# Side-chain mutations in a minibinder against a HigA antitoxin

The target is a HigA family addiction module antitoxin from Alphaproteobacteria, and the sequence used here may be a single domain of it.

Target sequence: MTKRKPALVSEILIEEFMKPMELTQAALAAAMGVQRKHVNELCNDHRNVTAATALILSRVFGTSPDFWLNVQRRSELWEAMHDPKEQAASSAQNR

Starting binder, 93 residues: MKMSSQSDLLEELERLVEEGKKISKAAGYDKNNPEAKEAGRQILRFVRDNVDLLSPAQRELTSELLAQDDGDVTPLGALFIARRLAKLIRAEQ

Backbone model:
Amino acid sequence: MTKRKPALVSEILIEEFMKPMELTQAALAAAMGVQRKHVNELCNDHRNVTAATALILSRVFGTSPDFWLNVQRRSELWEAMHDPKEQAASSAQNR
Amino acid sequence: MKMSSQSDLLEELERLVEEGKKISKAAGYDKNNPEAKEAGRQILRFVRDNVDLLSPAQRELTSELLAQDDGDVTPLGALFIARRLAKLIRAEQ
């Protein structure tokens, strides 16, 4: 397997959870007990997942408590590892 | 209901997921709808009854479902865990 960019929180939420169940943003917001705006921001990558939001999502979807934070963290680490500035700094330290 | 094989488990699990999806959609995904909650409990009980047929990875995936109290089962949560379990069983065949 190759090094592939990990999925974003929004991609996992939409493709693995919402689409298979035909779950609208409105329905998800109701299930989460949050505003529709909150869900829209998650779906558009305009909002980071906090611990509180991760717990709510884990209960709605039956994931482990840390699942959503790990998805976010994995994506953030990949971005940092493939940032040209980070790669240049890493190469200099190998000396 | 105990199954005799993972193939039989998978077939019944997929039936329960499809049935539960229809019930939840018809209920507008209201987590308090009695029929949606009962569908979720059926999934919880089915997985619990058949945990001995699951591989270690499959059991790990079900741990969050099995920790739920029957009275507090989240209908969407049960459906999503069951769907993920079915996908994992299918991938390992």
């Amino acid at each position: 397997m190759t090094k592939r960019k990990p999925a974003l929180v929004s991609e996992i939420l939409i493709e693995e959870f919402m689409k298979p169940m035909e779950l609208t943003q409105a329905a998800l917001a109701a299930a989460m007990g949050v505003q529709r705006k909150h869900v829209n921001e998650l779906c558009n990558d305009h909002r980071n997942v906090t611990a509180a939001t991760a717990l709510i999502l884990s209960r709605v979807f039956g994931t482990s408590p840390d699942f959503w934070l790990n998805v976010q963290r994995r994506s953030e680490l990949w971005e940092a590892m493939h940032d040209p500035k980070e790669q240049a700094a890493s190469s200099a330290q190998n000396r | 209901m105990k199954m005799s094989s993972q193939s039989d488990l998978l077939e019944e699990l997929e039936r329960l997921v499809e049935e539960g999806k229809k019930i939840s959609k018809a209920a507008g995904y209201d987590k308090n709808n009695p029929e949606a909650k009962e569908a979720g409990r059926q999934i919880l009980r089915f997985v619990r009854d058949n945990v001995d047929l699951l591989s270690p990875a499959q059991r790990e995936l079900t741990s969050e479902l099995l920790a739920q109290d029957d009275g507090d089962v989240t209908p969407l949560g049960a459906l999503f865990i069951a769907r993920r379990l079915a996908k994992l069983i299918r991938a390992e065949q």

The site draws on two stretches of the target. One includes Glu16, Phe17, Pro20 and Met21 in a helix, followed by Glu22 and Leu23 in a loop. The other runs from helical Arg59, Val60 and Phe61 through the Gly62 to Pro65 loop to helical Phe67. The starting binder faces them with helices 1, 3 and 4 and the loop after helix 1.

Every structure and outcome here reflects a computational model's view of the interface rather than a laboratory measurement. Each mutant is made from the running best and compared with it.

## E64L

If E64L is tested, it is expected to come out level with the starting design. Glu64, on binder helix 3, rests against target Ser64. Leucine keeps that contact and reaches target Thr63, while binder Leu76 loses touch with target Leu23. The negative charge seems dispensable beside this small polar loop. The mutation is not kept.

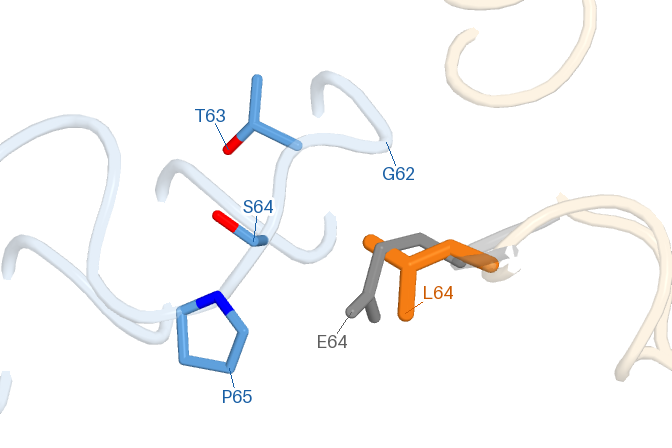
E64L, with the old side chain in gray, the new one in orange, and target Gly62, Thr63, Ser64 and Pro65 in blue. Each close-up shows one of several predicted models, with close polar atoms joined by dashes; the discussion ignores those that don't recur across predictions.

## L76D

All told, the L76D mutant is predicted to bind far more weakly. Leu76, on binder helix 4, lies against target Leu23, and with aspartate the binder has no reliable placement. A likely reason is that a carboxylate gives up water to approach a hydrophobic surface and gets little in return. Leu76 stays.

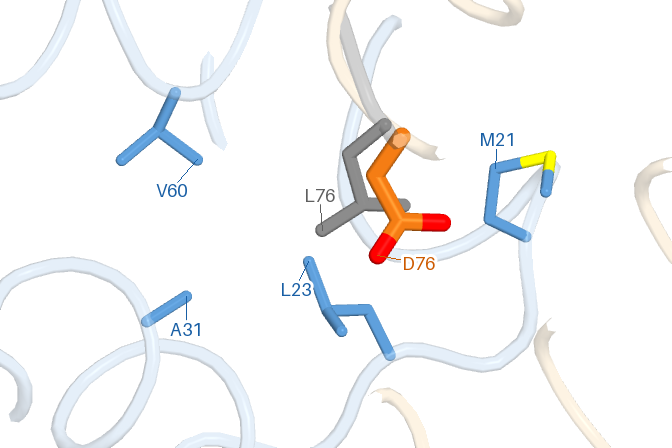
L76D laid onto the earlier design's pose, with target Met21, Leu23, Ala31 and Val60.

## E64T

For E64T, the predicted call is essentially no change in binding. Threonine preserves the contact with target Ser64 and adds a hydrogen bond to the backbone of target Gly62. A new hydrogen bond need not pay, since it may simply replace one made to water. Binder Glu64 remains.

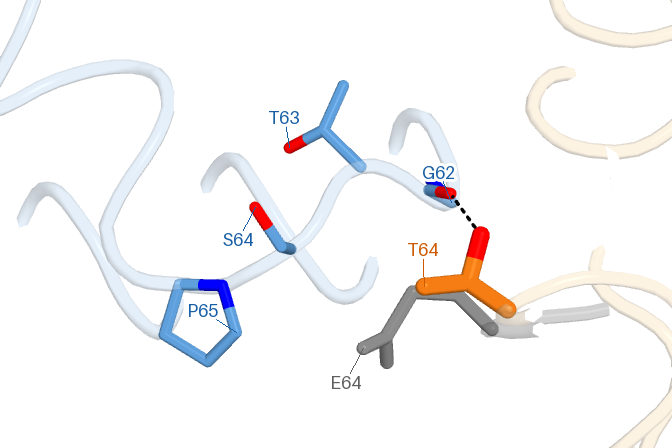
E64T beside the target loop from Gly62 to Pro65.

## F80Y

Should F80Y be made, recognition of the target is predicted to stay about the same. Phe80, on binder helix 4, sits against target Phe17, Met21 and Phe61, whereas the more polar tyrosine retains only Phe17.

The surroundings shift too. Binder Leu76 trades target Leu23 for Met21 and Phe61, and binder Thr74 meets target Gly62. Binder Lys21 and Gly77 lose their hydrogen bonds to the target backbone. These gains and losses may cancel, and the starting design remains the running best.

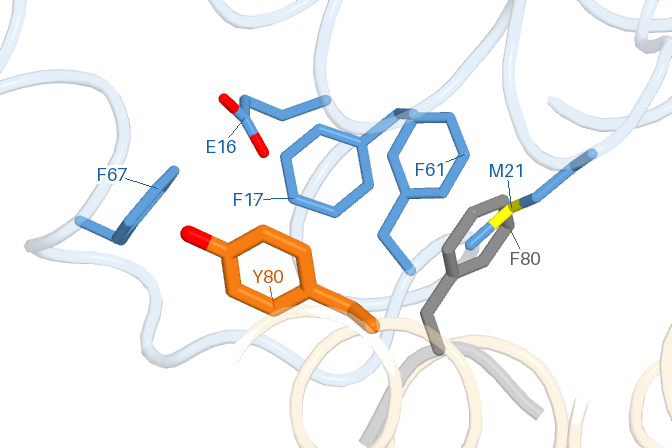
F80Y with target Glu16, Phe17, Met21, Phe61 and Phe67.

## K25L and I81T

Relative to the running best, the mutant combining K25L and I81T is predicted to bind far better. On binder helix 1, the salt bridge from Lys25 to target Glu22 gives way to a leucine resting against that residue. On helix 4, Ile81 contacts target Gly62, while the smaller threonine only grazes Phe61 and Gly62. Binder Tyr29 also gains packing against target Met21 and loses it against Ala27.

Leucine may suit the carbon portion of the glutamate, or threonine may ease crowding near the target backbone. Because the mutations arrive together, neither can take the credit. Both enter the new running best.

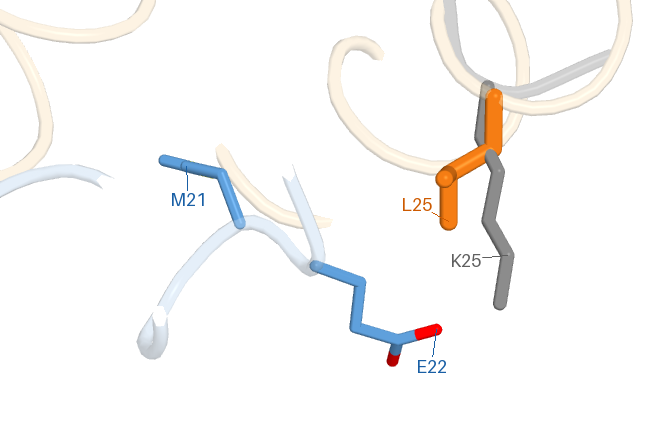
K25L with target Met21 and Glu22.

## K21Y

With K21Y, the modelled binder appears to bind far less tightly. Lys21, on binder helix 1, donates a hydrogen bond to the backbone of target Pro20, lies along target Met21 and Glu22, and forms a salt bridge with Glu22. The tyrosine mutant cannot be placed with confidence. A neutral, rigid ring presumably cannot do the several jobs of a flexible chain with a positive tip. Lys21 is retained.

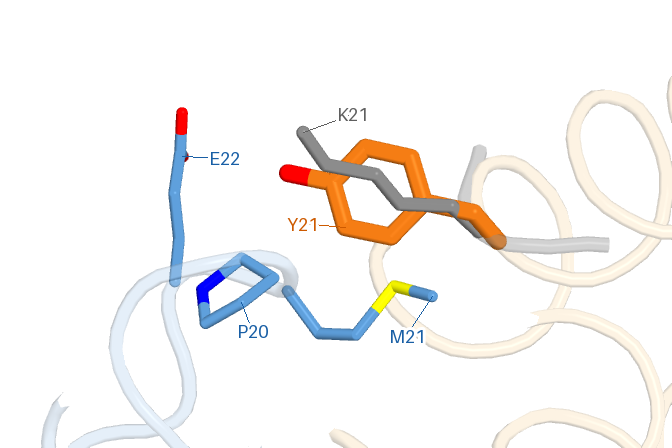
K21Y with target Pro20, Met21 and Glu22.

## L79D

If L79D is tested, it is expected to fall far behind the running best. Leu79, on binder helix 4, touches target Met21, and the mutant yields no dependable bound arrangement. As at position 76, the probable cost is a charge facing a nonpolar side chain, and aspartate's low helix propensity may add to it. Leu79 stays.

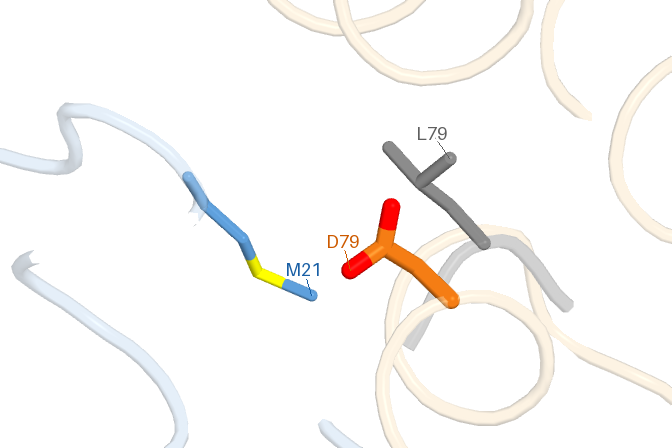
L79D with target Met21.

## L25N

All told, L25N is computed to bind more weakly. Binder Leu25 leans on target Glu22, while asparagine hydrogen bonds to it, and the salt bridge between binder Lys21 and Glu22 disappears. The new polar partner may compete with the lysine, so a gained bond has to be weighed against what its neighbors lose. The running best keeps Leu25.

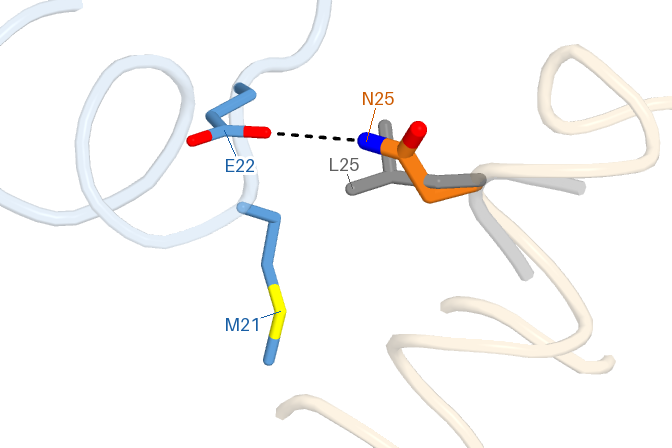
L25N with target Met21 and Glu22.

## R83W

The predicted call on R83W is reduced binding. In the running best, Arg83 on binder helix 4 covers target Pro20 and Met21 and hydrogen bonds to the backbone of target Glu16. Tryptophan touches all three but lacks the hydrogen bond. Its bulky double ring may fit too poorly to repay that loss, and the mutation is dropped.

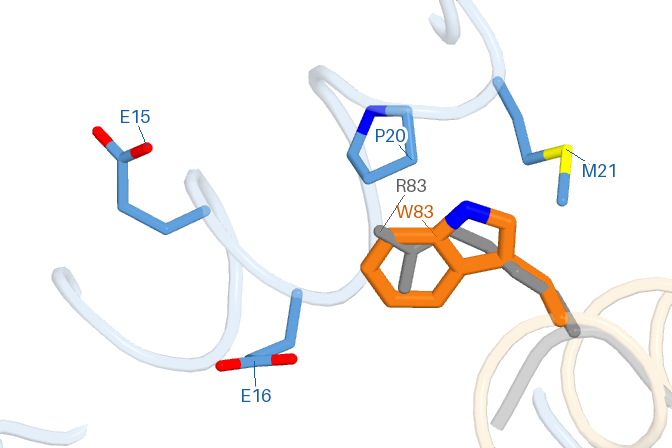
R83W with target Glu15, Glu16, Pro20 and Met21.

## R83Y

Should R83Y be made, recognition is predicted to improve. Tyrosine also gives up the hydrogen bond to target Glu16 while staying against Pro20 and Met21, so that bond is evidently not essential. A single flat ring may match the proline and methionine surface better than either arginine or tryptophan, although the contacts alone do not establish this. Tyr83 joins the running best.

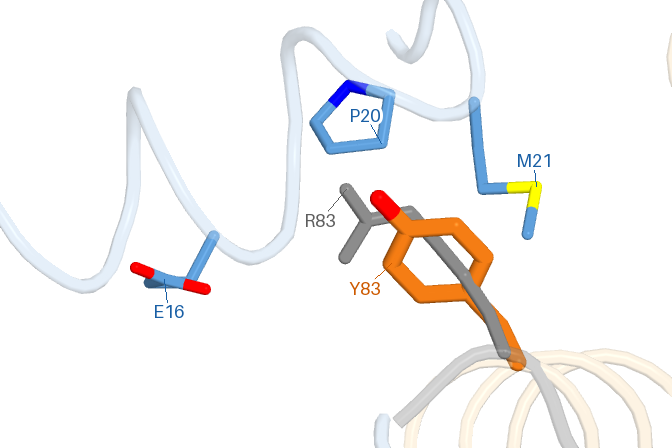
R83Y with target Glu16, Pro20 and Met21.

## G28W

Relative to the running best, G28W is expected to bind far worse. Gly28, in the loop after binder helix 1, only brushes target Ala27, and tryptophan finds no lasting partner on the target. Meanwhile binder Lys21 loses its packing and salt bridge with target Glu22, and binder Tyr29 loses its hydrogen bond to the backbone of target Met21.

Glycine allows backbone angles that other residues resist, so replacing it may reshape the loop and displace these neighbors. Gly28 is kept.

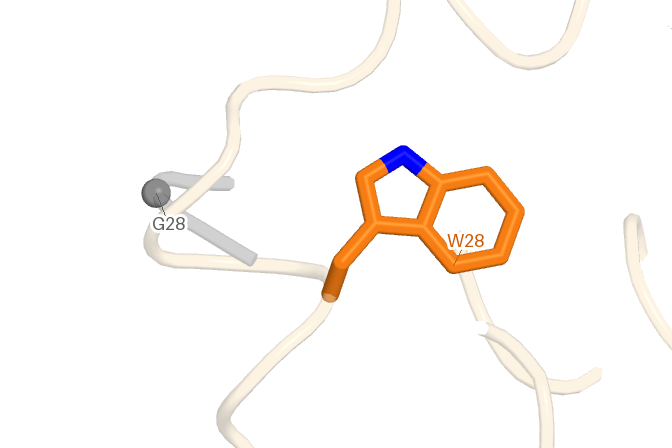
G28W, with the old binder laid onto the new pose and no target residue near enough to draw.

## Y83A

With Y83A, the binder appears in the prediction to hold the target far less tightly. Binder Tyr83 covers target Pro20 and Met21, whereas alanine scarcely reaches Met21. Alanine is comfortable in helices, so lost packing is the likelier cause. Taken together, the mutants at this position suggest that it needs a sizeable side chain of suitable shape. Tyr83 remains.

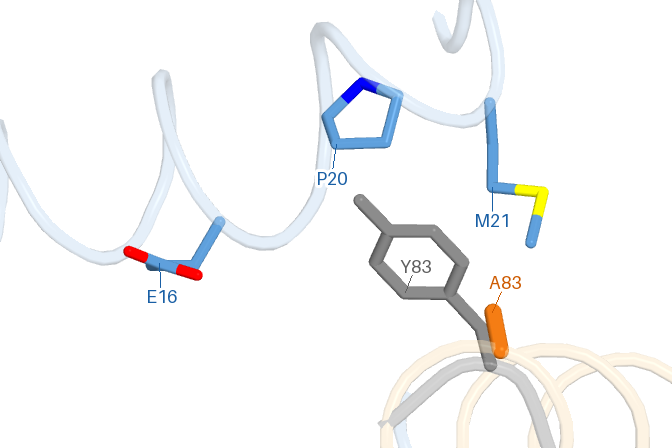
Y83A with target Glu16, Pro20 and Met21.

## E64S and T74W

If E64S and T74W are tested together, the mutant is predicted to come out behind the running best. Binder Glu64 now lies along target Gly62, Thr63 and Ser64, which the shorter serine only skims. In a binder loop, Thr74 hardly reaches target Arg59, while tryptophan settles against it.

Shortening residue 64 may cost useful contact, or the large ring may strain the loop. The earlier tolerance of leucine and threonine at 64 does not decide between these explanations. Neither mutation is carried forward.

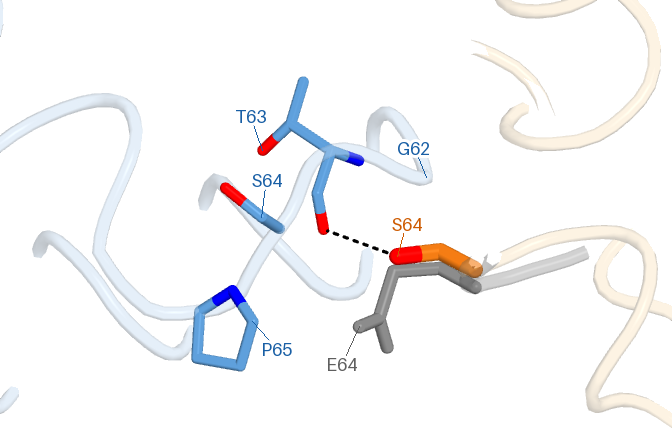
E64S with target Gly62, Thr63, Ser64 and Pro65.

## G77A

All told, the G77A mutant is modelled as binding more strongly. Residue 77, on binder helix 4, makes the same backbone-to-backbone hydrogen bond with target Val60 before and after, so the contacts do not explain the gain. One possibility is that alanine, which favors helices far more than glycine does, steadies the backbone that presents this bond. Ala77 enters the running best.

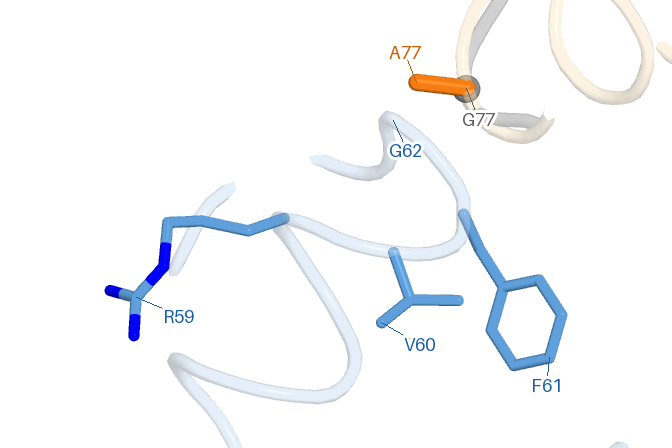
G77A with target Arg59, Val60, Phe61 and Gly62.

## F80M

For F80M, the predicted call is enhanced binding. Binder Phe80 now contacts target Phe17, Met21, Leu23 and Phe61. Methionine keeps all but Leu23, and binder Leu76 gains contact with target Leu23 and Phe61. A flexible nonpolar chain may follow this patch more closely than a rigid ring while leaving room for its neighbor. Met80 is carried forward.

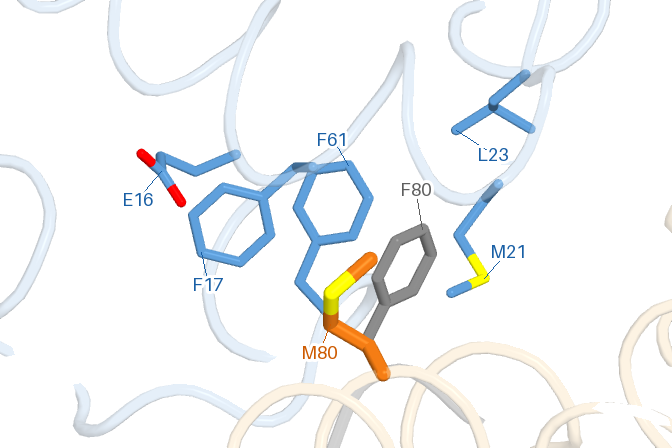
F80M with target Glu16, Phe17, Met21, Leu23 and Phe61.

## L25I

Should L25I be made, recognition is expected to continue largely unaltered. Isoleucine rests against target Glu22 just as binder Leu25 does. The two are nonpolar and equal in size, which suggests that the branching pattern matters little here. Leu25 stays.

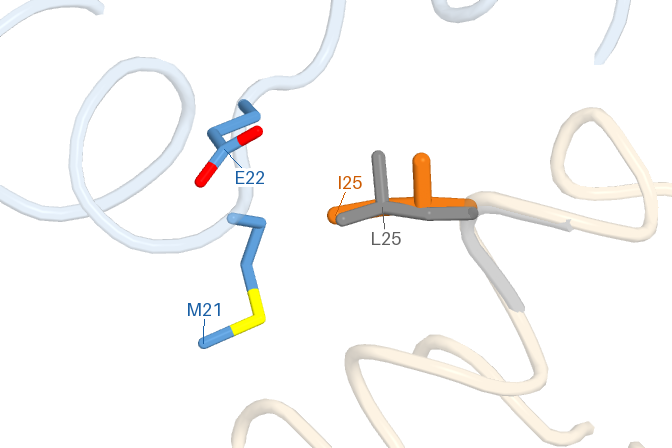
L25I with target Met21 and Glu22.

## The overall best design

The best design in the series carries K25L, G77A, F80M, I81T and R83Y. It is predicted to bind far better than the start, and its interface is modelled with confidence.

Final sequence: MKMSSQSDLLEELERLVEEGKKISLAAGYDKNNPEAKEAGRQILRFVRDNVDLLSPAQRELTSELLAQDDGDVTPLAALMTAYRLAKLIRAEQ

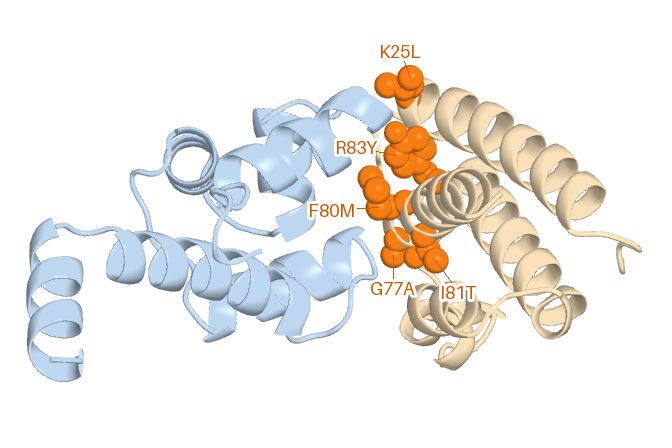
The whole final complex, with the target in pale blue, the binder in pale orange and the side chains that differ from the start as orange spheres.

## What this target wants from a binder

The predictions favor a nonpolar face on binder helix 4 against target Phe17, Pro20, Met21, Leu23 and Phe61. That means leucines at 76 and 79, a flexible methionine at 80 and a tyrosine ring at 83. Alanine is preferred to glycine at 77, where the backbone bonds to target Val60. In the final model, binder Arg84 also touches target Phe17 and binder Lys87 pairs with target Glu16, though no mutant tests either.

Around target Pro20 to Glu22, the favored binder arrangement is lysine at 21, leucine or isoleucine at 25, and glycine at 28 beside the hydrogen-bonding Tyr29. Binder Thr81 is supported only in combination with Leu25, and position 64 accepts glutamate, leucine or threonine about equally in the starting design.

The predictions argue against aspartate at binder positions 76 and 79, tyrosine at 21, asparagine at 25, tryptophan at 28, alanine or tryptophan at 83, and E64S paired with T74W. In general, they favor well-fitted packing that preserves the contacts of binder Lys21 and Tyr29 over simply adding bulk or hydrogen bonds.